# An antibody Fv against a Hymenobacter T9SS protein, substitution by substitution

The starting design is an antibody Fv that sits with both chains across the strands and a short helix of its target, a T9SS type A sorting domain-containing protein from Hymenobacter. All the complexes here are models, and the binding outcomes are predictions drawn from them, not measurements.

Target: MVSGSMSARTALATAAPTASGATKAQAELQLFPNPTTADRIELVLQTASEQPATIRLFDVTGRLMHQETVRLYSGSNQLHLVPAKTLPAGIYQLSVAEFGLSQKLVIK

Starting design: VH: QVQLQESGAEVMKPGASVKISCKATGYSITSFPIEWMKQRPGGGLEYIGEIFPKFGTGYYNEKFKGKATFTADTSSNTAYMQLSSLTSEDSAVYYCAREDADKSYWGQGTTLTVSS VL: DIELTQSPATLSVTPGDSVSLSCRASQSIGTDLHWYQQKSHEPPRLLIKYADWRMSGIPSRFSGSGSGTDFTLSINSVETEDFGMYFCGQSKDLPMTFGGGTKLEIK

A model of the two together, with the target as the first chain:
């Protein structure tokens, strides 16, 4: 377990802003737990830059089940999604198109 | 460099069908959804919908349900929109587009003329 | 569907003037309002997303503001390349919808 000694300094060293207009979108998406329950739709979105983005959740037929615009911050963003209607058990597609991210979400 | 290249202009008769292509270069179409827009003479823009090529699913504006059908061929890196049962109301320029965090990319537009 | 109303329909100005273009939504859309420029015989070009987020490569003379139902695109010191059509579009609800446009033309 060699986790703590190198991460904090490395993160600070990489925090310097890049030149405007040269940014390539870099992000990672983690869903956990997955499978999950309909009232516990949680994700972590890691990004190199601060910006707004739209999260969309589709069912298997392509129907939009939830959409949310969020302000993302550089680093780790923890988000909890609360669709207006409780999602039935099933498989869903979660998408953050601006970062080219998509994953299956399983509601049990 | 990301580019979207649409198929050329079409002149069609009422009742026919047309298939417009949108070939992507510089990225894989499985990475981003592709949106489709209609622009009639006079400048108004309408959102037709979008396809998610990775999953083969799409969203359709209810106004275009039954009119437009989206497909994608990941091996040729090309998205398609078919318009069926053409009428003069379908005469417009059609765009494919894709957005990321920094830029949007639009095809050059496909002019469709439906004439009797 | 959410209706977007742009005003004025036409703005006639001299290069160097500063202008503001208005977009009003029929219901609150938060900040999910985007601005596009379209020159003759070209596809639209996204200038500003989410009311105030300027896209990469867009000159700083373009800025956006507003939230809820009232939004403004400002162009500080219009240049000759800025003449053309300007549209607002919303992504708060599907289907996305667009305003009718404002034509920015040389006086």
């Amino acid at each position: 377990m060699v986790s703590g000694s190198m991460s904090a300094r490395t993160a600070l060293a990489t925090a310097a802003p890049t030149a405007s207009g040269a940014t390539k979108a870099q992000a990672e998406l983690q869903l956990f737990p997955n499978p999950t329950t309909a009232d516990r739709i949680e994700l972590v979105l890691q990004t190199a830059s601060e910006q707004p983005a739209t999260i969309r959740l589709f069912d298997v037929t392509g129907r939009l089940m939830h959409q949310e615009t969020v302000r993302l911050y550089s680093g780790s963003n923890q988000l909890h999604l609360v669709p207006a209607k409780t999602l039935p058990a099933g498989i869903y597609q979660l998408s953050v198109a601006e970062f080219g991210l998509s994953q299956k979400l399983v509601i049990k | 460099q990301v580019q979207l290249q649409e198929s050329g202009a079409e002149v069609m008769k009422p009742g026919a069908s047309v298939k417009i292509s949108c070939k992507a270069t510089g990225y894989s179409i499985t990475s981003f959804p592709i949106e489709w827009m209609k622009q009639r003479p006079g400048g108004g823009l309408e959102y037709i919908g979008e396809i998610f090529p990775k999953f083969g699913t799409g969203y359709y504006n209810e106004k275009f349900k039954g009119k437009a059908t989206f497909t994608a061929d990941t091996s040729s890196n090309t998205a398609y929109m078919q318009l069926s049962s053409l009428t003069s109301e379908d005469s417009a320029v059609y765009y494919c587009a894709r957005e990321d965090a920094d830029k949007s990319y639009w095809g050059q537009g496909t002019t469709l003329t439906v004439s009797s | 569907d959410i209706e977007l109303t742009q005003s004025p329909a036409t703005l006639s100005v001299t290069p160097g003037d500063s202008v503001s273009l208005s977009c009003r939504a029929s219901q609150s859309i938060g900040t999910d309002l985007h601005w596009y420029q379209q020159k003759s015989h070209e596809p639209p070009r996204l200038l500003i997303k989410y009311a105030d987020w300027r896209m990469s490569g867009i000159p700083s003379r373009f800025s956006g503001s507003g939230s809820g139902t009232d939004f403004t695109l400002s162009i500080n010191s219009v240049e000759t390349e800025d003449f053309g059509m300007y549209f607002c579009g919303q992504s708060k609800d599907l289907p996305m919808t667009f305003g009718g446009g404002t034509k920015l033309e040389i006086k």

Binder residues carry HC (heavy chain) or LC (light chain), and numbering runs sequentially along each chain instead of following an antibody scheme.

HC CDR-H1 and CDR-H3 meet the helix at target A97 to F99, while CDR-H2 lies against target F58, Q93 and S102. The LC loops cover target E50 to T54, along with L64, Q67 and T69. Each round starts from the parent sequence, meaning the best design so far.

## CDR-L1, CDR-H1 and CDR-L3

Round 1 is LC D32A, at an aspartate that rests against target T69 and hydrogen-bonds to it. With alanine in place, the binder is predicted to fall far short of the parent sequence. No reliable pose emerges. Alanine is shorter and has no hydrogen-bonding side chain, so losing the link to the threonine is a likely cause.

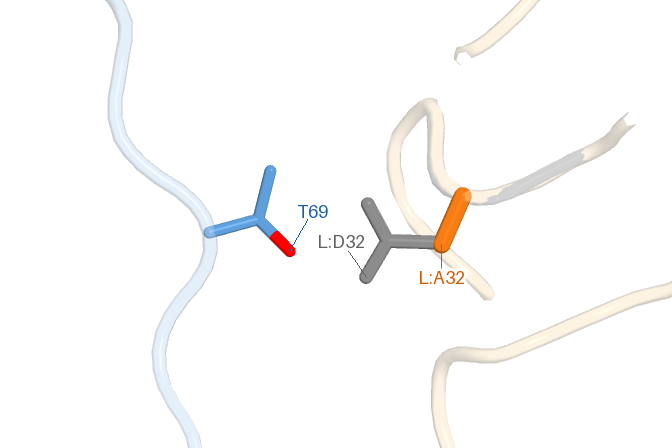
LC D32A overlaid on the parent pose beside target T69, with the old side chain gray, the new one orange and the target blue. The close-ups each come from a single predicted structure, whose polar contacts are dashed; the text follows the consensus of the predictions, so the two can differ.

Round 2 tries HC F32D, where the phenylalanine lies against target A97, F99 and G100. Upon this substitution, the complex is expected to form far less readily. The binder cannot be placed with confidence. Presumably this nonpolar patch suits an aromatic ring much better than a small carboxylate that prefers water.

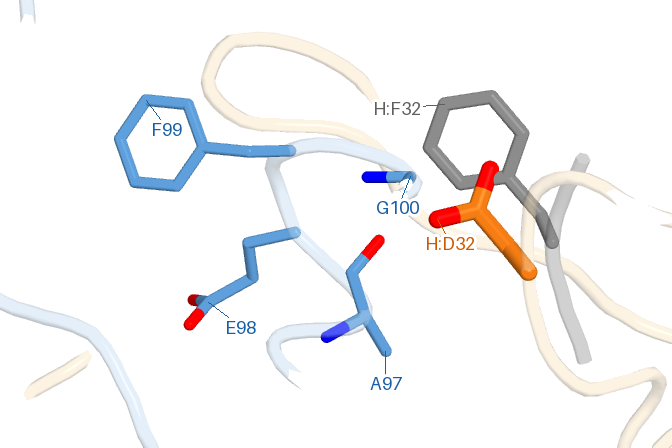
HC F32D overlaid on the parent pose, with target A97, E98, F99 and G100.

Round 3 makes the change LC K92I, at a lysine whose backbone hydrogen-bonds to target Q67. The predicted outcome for binding is a steep decline. There is no dependable pose, and a backbone contact alone doesn't explain why the side chain matters. The lysine's charge or flexibility may play a part.

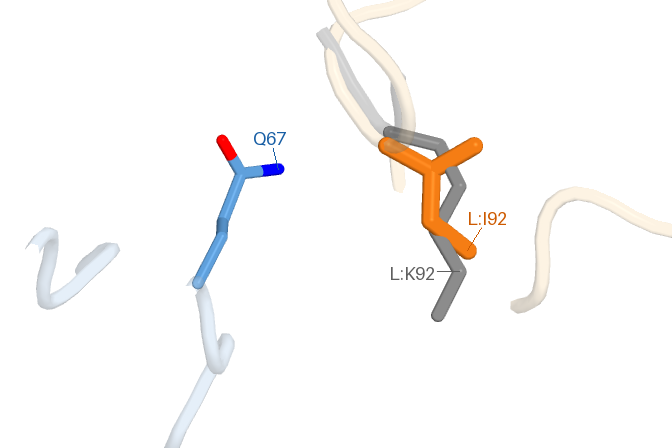
LC K92I beside target Q67.

Round 4 is HC S31A, at a serine that only grazes target G100. With alanine there, the binder roughly matches the parent sequence in predicted binding. The pose shifts, but the alanine still brushes the same glycine, suggesting that the hydroxyl contributes little. The parent sequence is still the starting design.

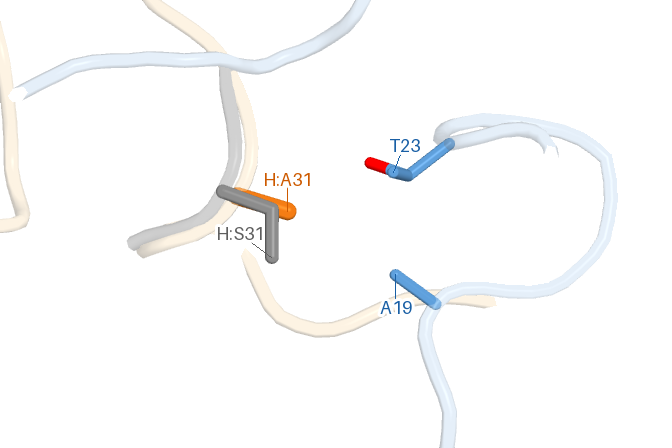
HC S31A with target A19 and T23.

## CDR-H2 and the surrounding loops

Round 5 tries HC Y59H, where the tyrosine makes glancing contact with target G62. Upon the swap, the modelled complex forms more readily, and the substitution is carried forward.

The histidine sits against target F58 and hydrogen-bonds to the backbone of target G62. Across the Fv, LC S91 gains a backbone hydrogen bond to target R56, and LC L94 now meets target R56 and F58. The smaller ring probably places a polar nitrogen at a useful distance from the target loop while letting CDR-L3 settle closer.

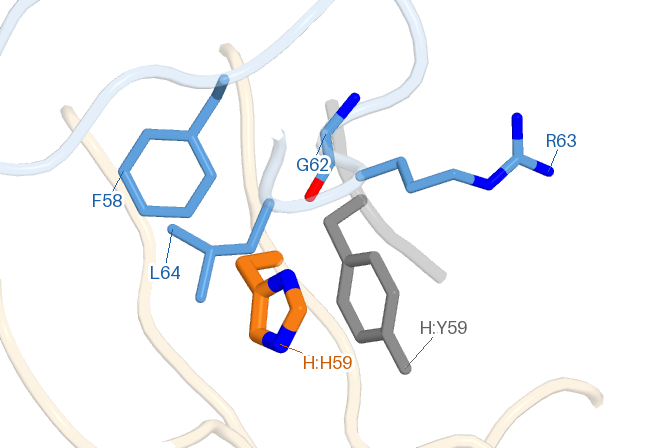
HC Y59H with target F58, G62, R63 and L64.

Round 6 makes three changes: HC G26A, HC F55W and HC A101N. The glycine has no lasting target contact, and the phenylalanine by now lies along target Q93, S102, Q103 and K104. The alanine touches target F99 and shares a backbone-to-backbone hydrogen bond with target E98. The predicted result is an improvement, and all three join the parent sequence.

HC W55 covers the same residues and adds a hydrogen bond to target S102, which fits an indole having an NH that phenylalanine lacks. HC N101 keeps the alanine's contacts and also reaches target Q51, while HC A26 stays off the target. Either new contact could help, but this round cannot apportion the credit.

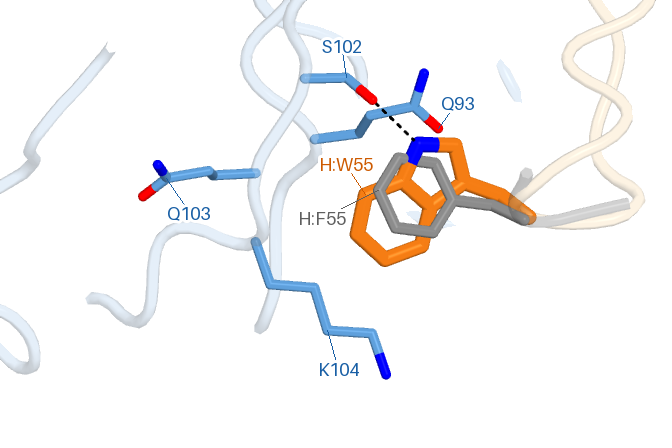
HC F55W with target Q93, S102, Q103 and K104.

Round 7 is LC S91H, at a serine whose backbone hydrogen-bonds to target R56 and Q67. With histidine in place, the binder is computed to underperform the parent sequence by a wide margin. Its placement is too uncertain to read contacts from. A bulky ring may crowd the loop and pull its backbone away from those partners.

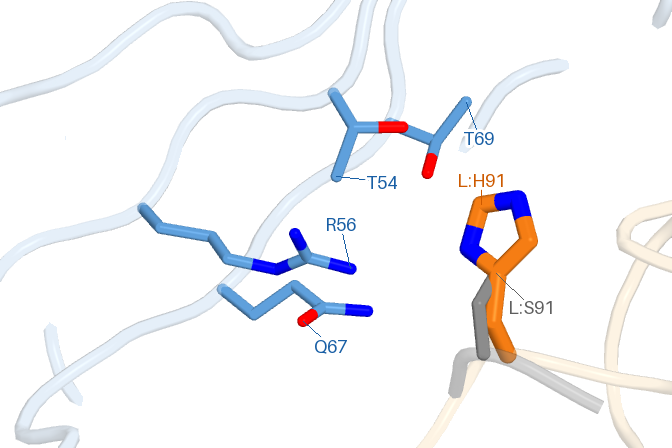
LC S91H with target T54, R56, Q67 and T69.

Round 8 combines HC F52V, HC N101H and LC Y50L. HC F52 rests on target F58 and Q93, and HC N101 contacts target Q51, E98 and F99. LC Y50 nestles among target P52, A53, T69 and E98, hydrogen-bonding to that glutamate and to both the side chain and backbone of target T54. Upon these substitutions, the complex is predicted to form much less readily.

No trustworthy pose results. Trading two well-engaged aromatic rings for smaller aliphatic groups is a plausible cause, although the histidine cannot be ruled out.

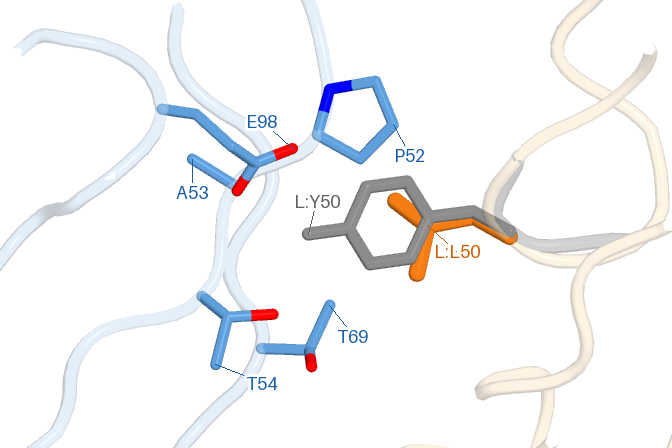
LC Y50L overlaid on the parent pose, with target P52, A53, T54, T69 and E98.

Round 9 brings in HC S31T, HC F52Y and LC L94G. The serine skims target G100, the phenylalanine touches target F58 and Q93, and the leucine lies against target R56, F58 and L64. The computed outcome is a large drop in binding.

The models leave the pose unresolved. Glycine removes the leucine's nonpolar surface and may loosen CDR-L3, and the tyrosine's hydroxyl might not fit, but the effects can't be separated. The parent sequence remains that of round 6.

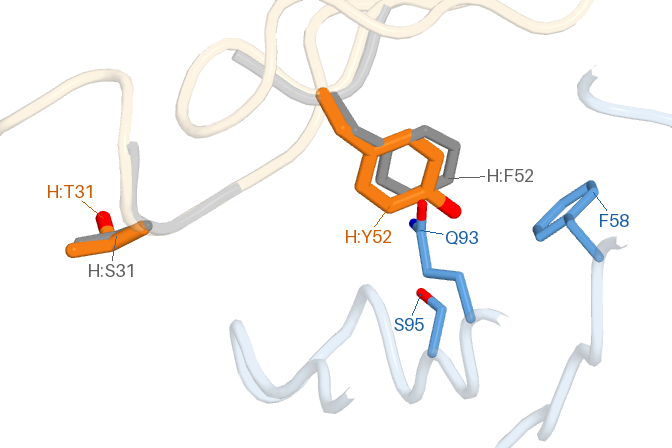
HC F52Y and HC S31T overlaid on the parent pose, with target F58, Q93 and S95.

## The CDR-H3 base, CDR-L3 and CDR-L2

Round 10 is HC Y105W, at a tyrosine with no persistent target contact. With tryptophan in place, predicted binding is about level with the parent sequence. The larger ring finds no partner either, which probably accounts for the tie, and it is not kept.

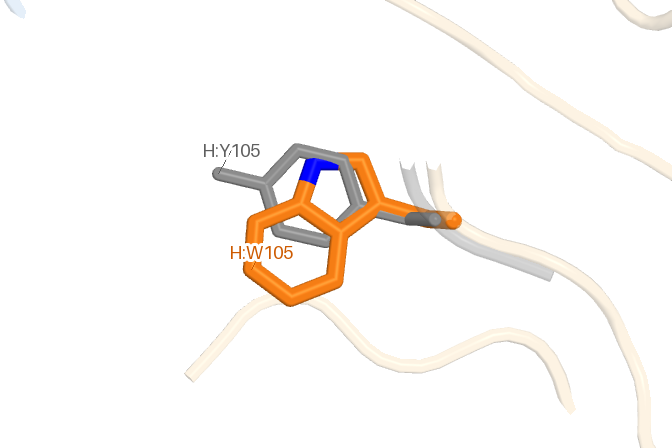
HC Y105W, with no target residue near enough to draw.

Round 11 tries LC K92N, returning to the lysine whose backbone bonds to target Q67. Upon this change, the modelled complex forms far less readily. The pose shifts, yet the backbone bond survives, so the contacts don't account for the loss. Since nonpolar isoleucine and polar asparagine both fare badly, lysine's positive charge or length may be what counts.

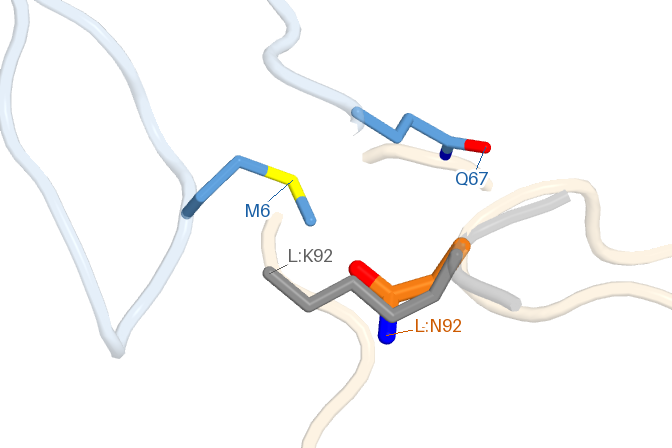
LC K92N with target M6 and Q67.

Round 12 makes the single change LC Y50V, at the tyrosine that touches target P52, A53 and T69 and hydrogen-bonds to target T54 and E98. The expected outcome for binding is a sharp decline, so the tyrosine stays.

Valine retains contact only with target P52 and T69 and makes none of the hydrogen bonds. HC N101 also loses its hold on target E98 and F99, and HC W55 no longer meets target Q103. New contacts from HC N101 to target P52, and a salt bridge from LC D52 to target R71, do not compensate. The tyrosine seems to tie the target's strand and helix into one binding site, a job that valine, like leucine in round 8, lacks the reach and hydroxyl for.

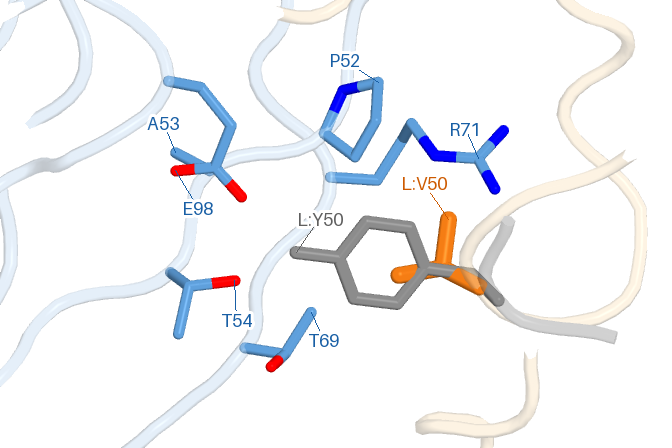
LC Y50V with target P52, A53, T54, T69, R71 and E98.

## CDR-H2 near target Q93 and S102

Round 13 is HC K54A, at a lysine that just brushes target S102. With alanine in place, the binder is predicted to outperform the parent sequence, and the substitution is carried forward.

The alanine makes no lasting contact, and HC T57 loses its hydrogen bond to target Q93, so the contacts don't explain the gain. One possibility is that a long, charged side chain with no partner is a small burden at the edge of the interface.

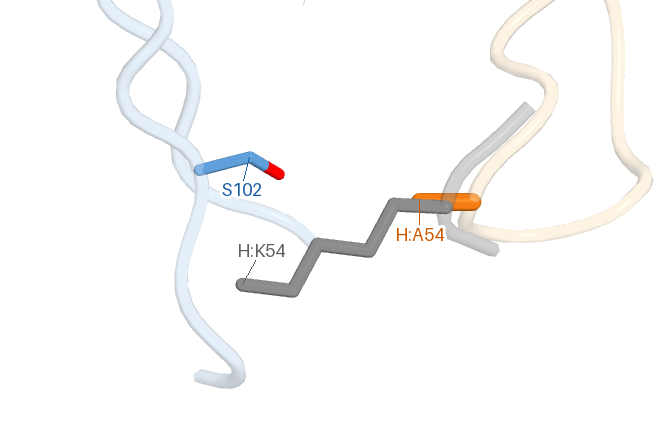
HC K54A beside target S102.

Round 14 tries HC F52I, where the ring lies against target F58 and Q93. Upon the substitution, the complex is computed to form far less readily, and the phenylalanine is retained.

Isoleucine only grazes target Q93 and the pose shifts. LC D32 loses its close fit against target T69, as does LC L94 against target R56. The flat ring likely helps seat the whole Fv. Valine and tyrosine here also belong to poorly faring designs, though other substitutions cloud those cases.

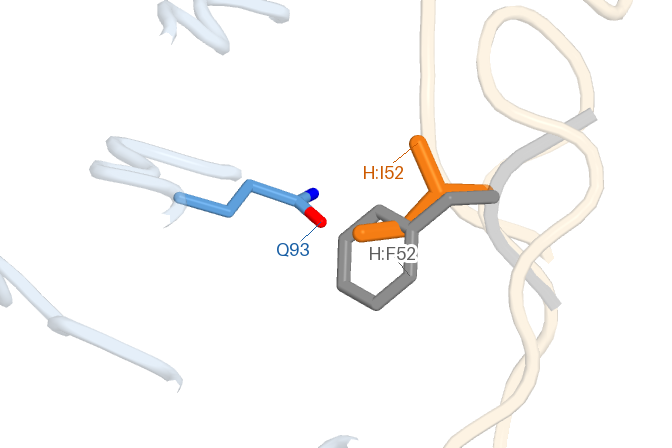
HC F52I beside target Q93, with the parent binder overlaid on the new pose.

## CDR-H1, CDR-H3 and CDR-L1

Round 15 makes the change HC S28E, at a serine that doesn't consistently reach the target. The predicted outcome is essentially no change in binding. The glutamate has no steady contact either, so its charge probably stays in solvent. It is not adopted.

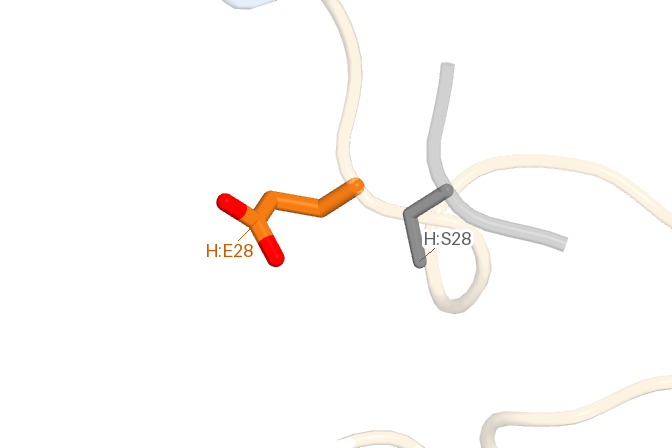
HC S28E, with no target residue close enough to show.

Round 16 repeats HC Y105W, now alongside HC A54, with the tyrosine still lacking a regular target partner. With tryptophan there, the binder again about matches the parent sequence in predicted binding. The ring remains unengaged, consistent with round 10, and the tyrosine stays.

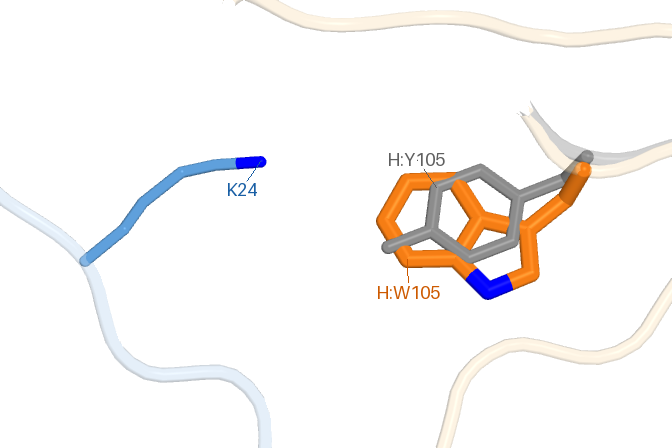
HC Y105W with target K24.

Round 17 tries LC T31R, at a threonine with no stable target contact. Upon this substitution, the complex is expected to form about as readily as before. The arginine picks up no steady partner. A salt bridge appears elsewhere, between HC E50 and target R56, but it seems to bring no net benefit, and the parent sequence stands.

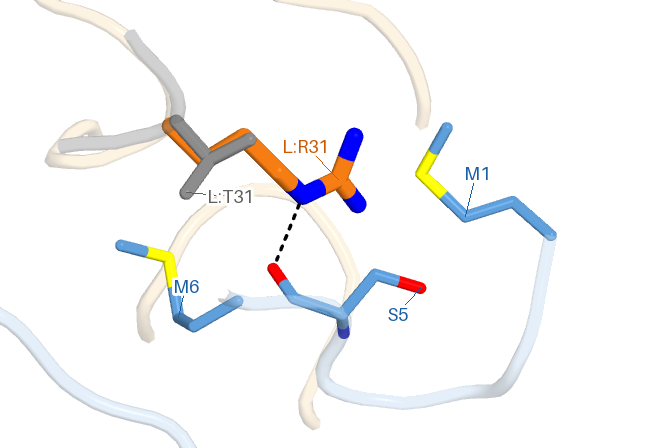
LC T31R with target M1, S5 and M6.

Round 18 introduces HC N101E. The asparagine touches target Q51 and F99, by now hydrogen-bonds to that glutamine, and pairs its backbone with that of target E98. The computed outcome for binding is little change, so the substitution is not kept.

Glutamate preserves the packing and backbone pairing, bonds to target Q51 through its backbone, and adds a hydrogen bond to target S49. LC K49 also gains one to target Q51. The cost of partly burying a charge near target E98 may cancel these additions.

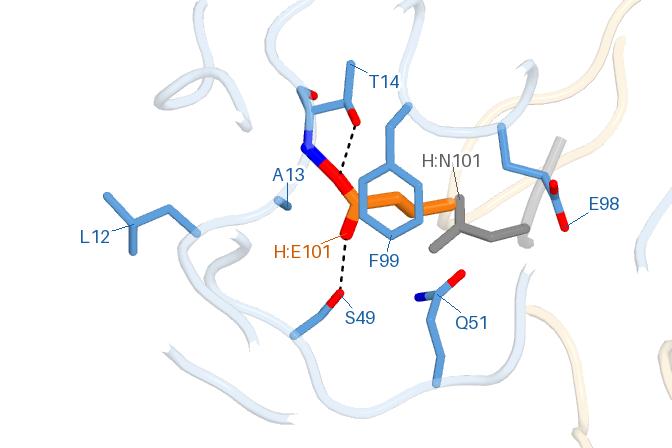
HC N101E with nearby target residues, including S49, Q51, E98 and F99.

## The whole interface

The best design overall comes from round 13. It carries HC G26A, K54A, F55W, Y59H and A101N, with the LC unchanged. Its interface is modelled with confidence, and its predicted binding is far better than that of the starting design.

Final design: VH: QVQLQESGAEVMKPGASVKISCKATAYSITSFPIEWMKQRPGGGLEYIGEIFPAWGTGHYNEKFKGKATFTADTSSNTAYMQLSSLTSEDSAVYYCAREDNDKSYWGQGTTLTVSS VL: DIELTQSPATLSVTPGDSVSLSCRASQSIGTDLHWYQQKSHEPPRLLIKYADWRMSGIPSRFSGSGSGTDFTLSINSVETEDFGMYFCGQSKDLPMTFGGGTKLEIK

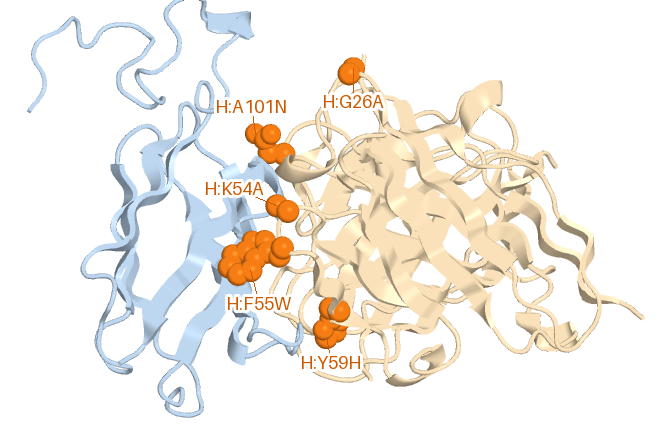
The final complex, with the target pale blue, the binder pale orange and side chains that differ from the start as orange spheres.

The predictions favor aromatic anchors: HC F32 by the target's helix, HC F52 against target F58 and Q93, and LC Y50 linking target T54 and E98. They also favor keeping a hydrogen-bonding aspartate at LC 32, a small serine at LC 91 and lysine at LC 92, even though the last two bond through their backbones. Histidine suits HC 59, and alanine is preferred to lysine at HC 54. Tryptophan at HC 55 and leucine at LC 94 look useful, on evidence from combined substitutions only, and HC 101 takes asparagine or glutamate about equally well.

The changes to avoid, by these predictions, are smaller aliphatic or charged replacements for the anchors, added bulk at LC 91, and loss of LC D32 or LC K92. The substitutions tried alone at HC 28, HC 31, HC 105 and LC 31 are tolerated but offer no clear predicted gain.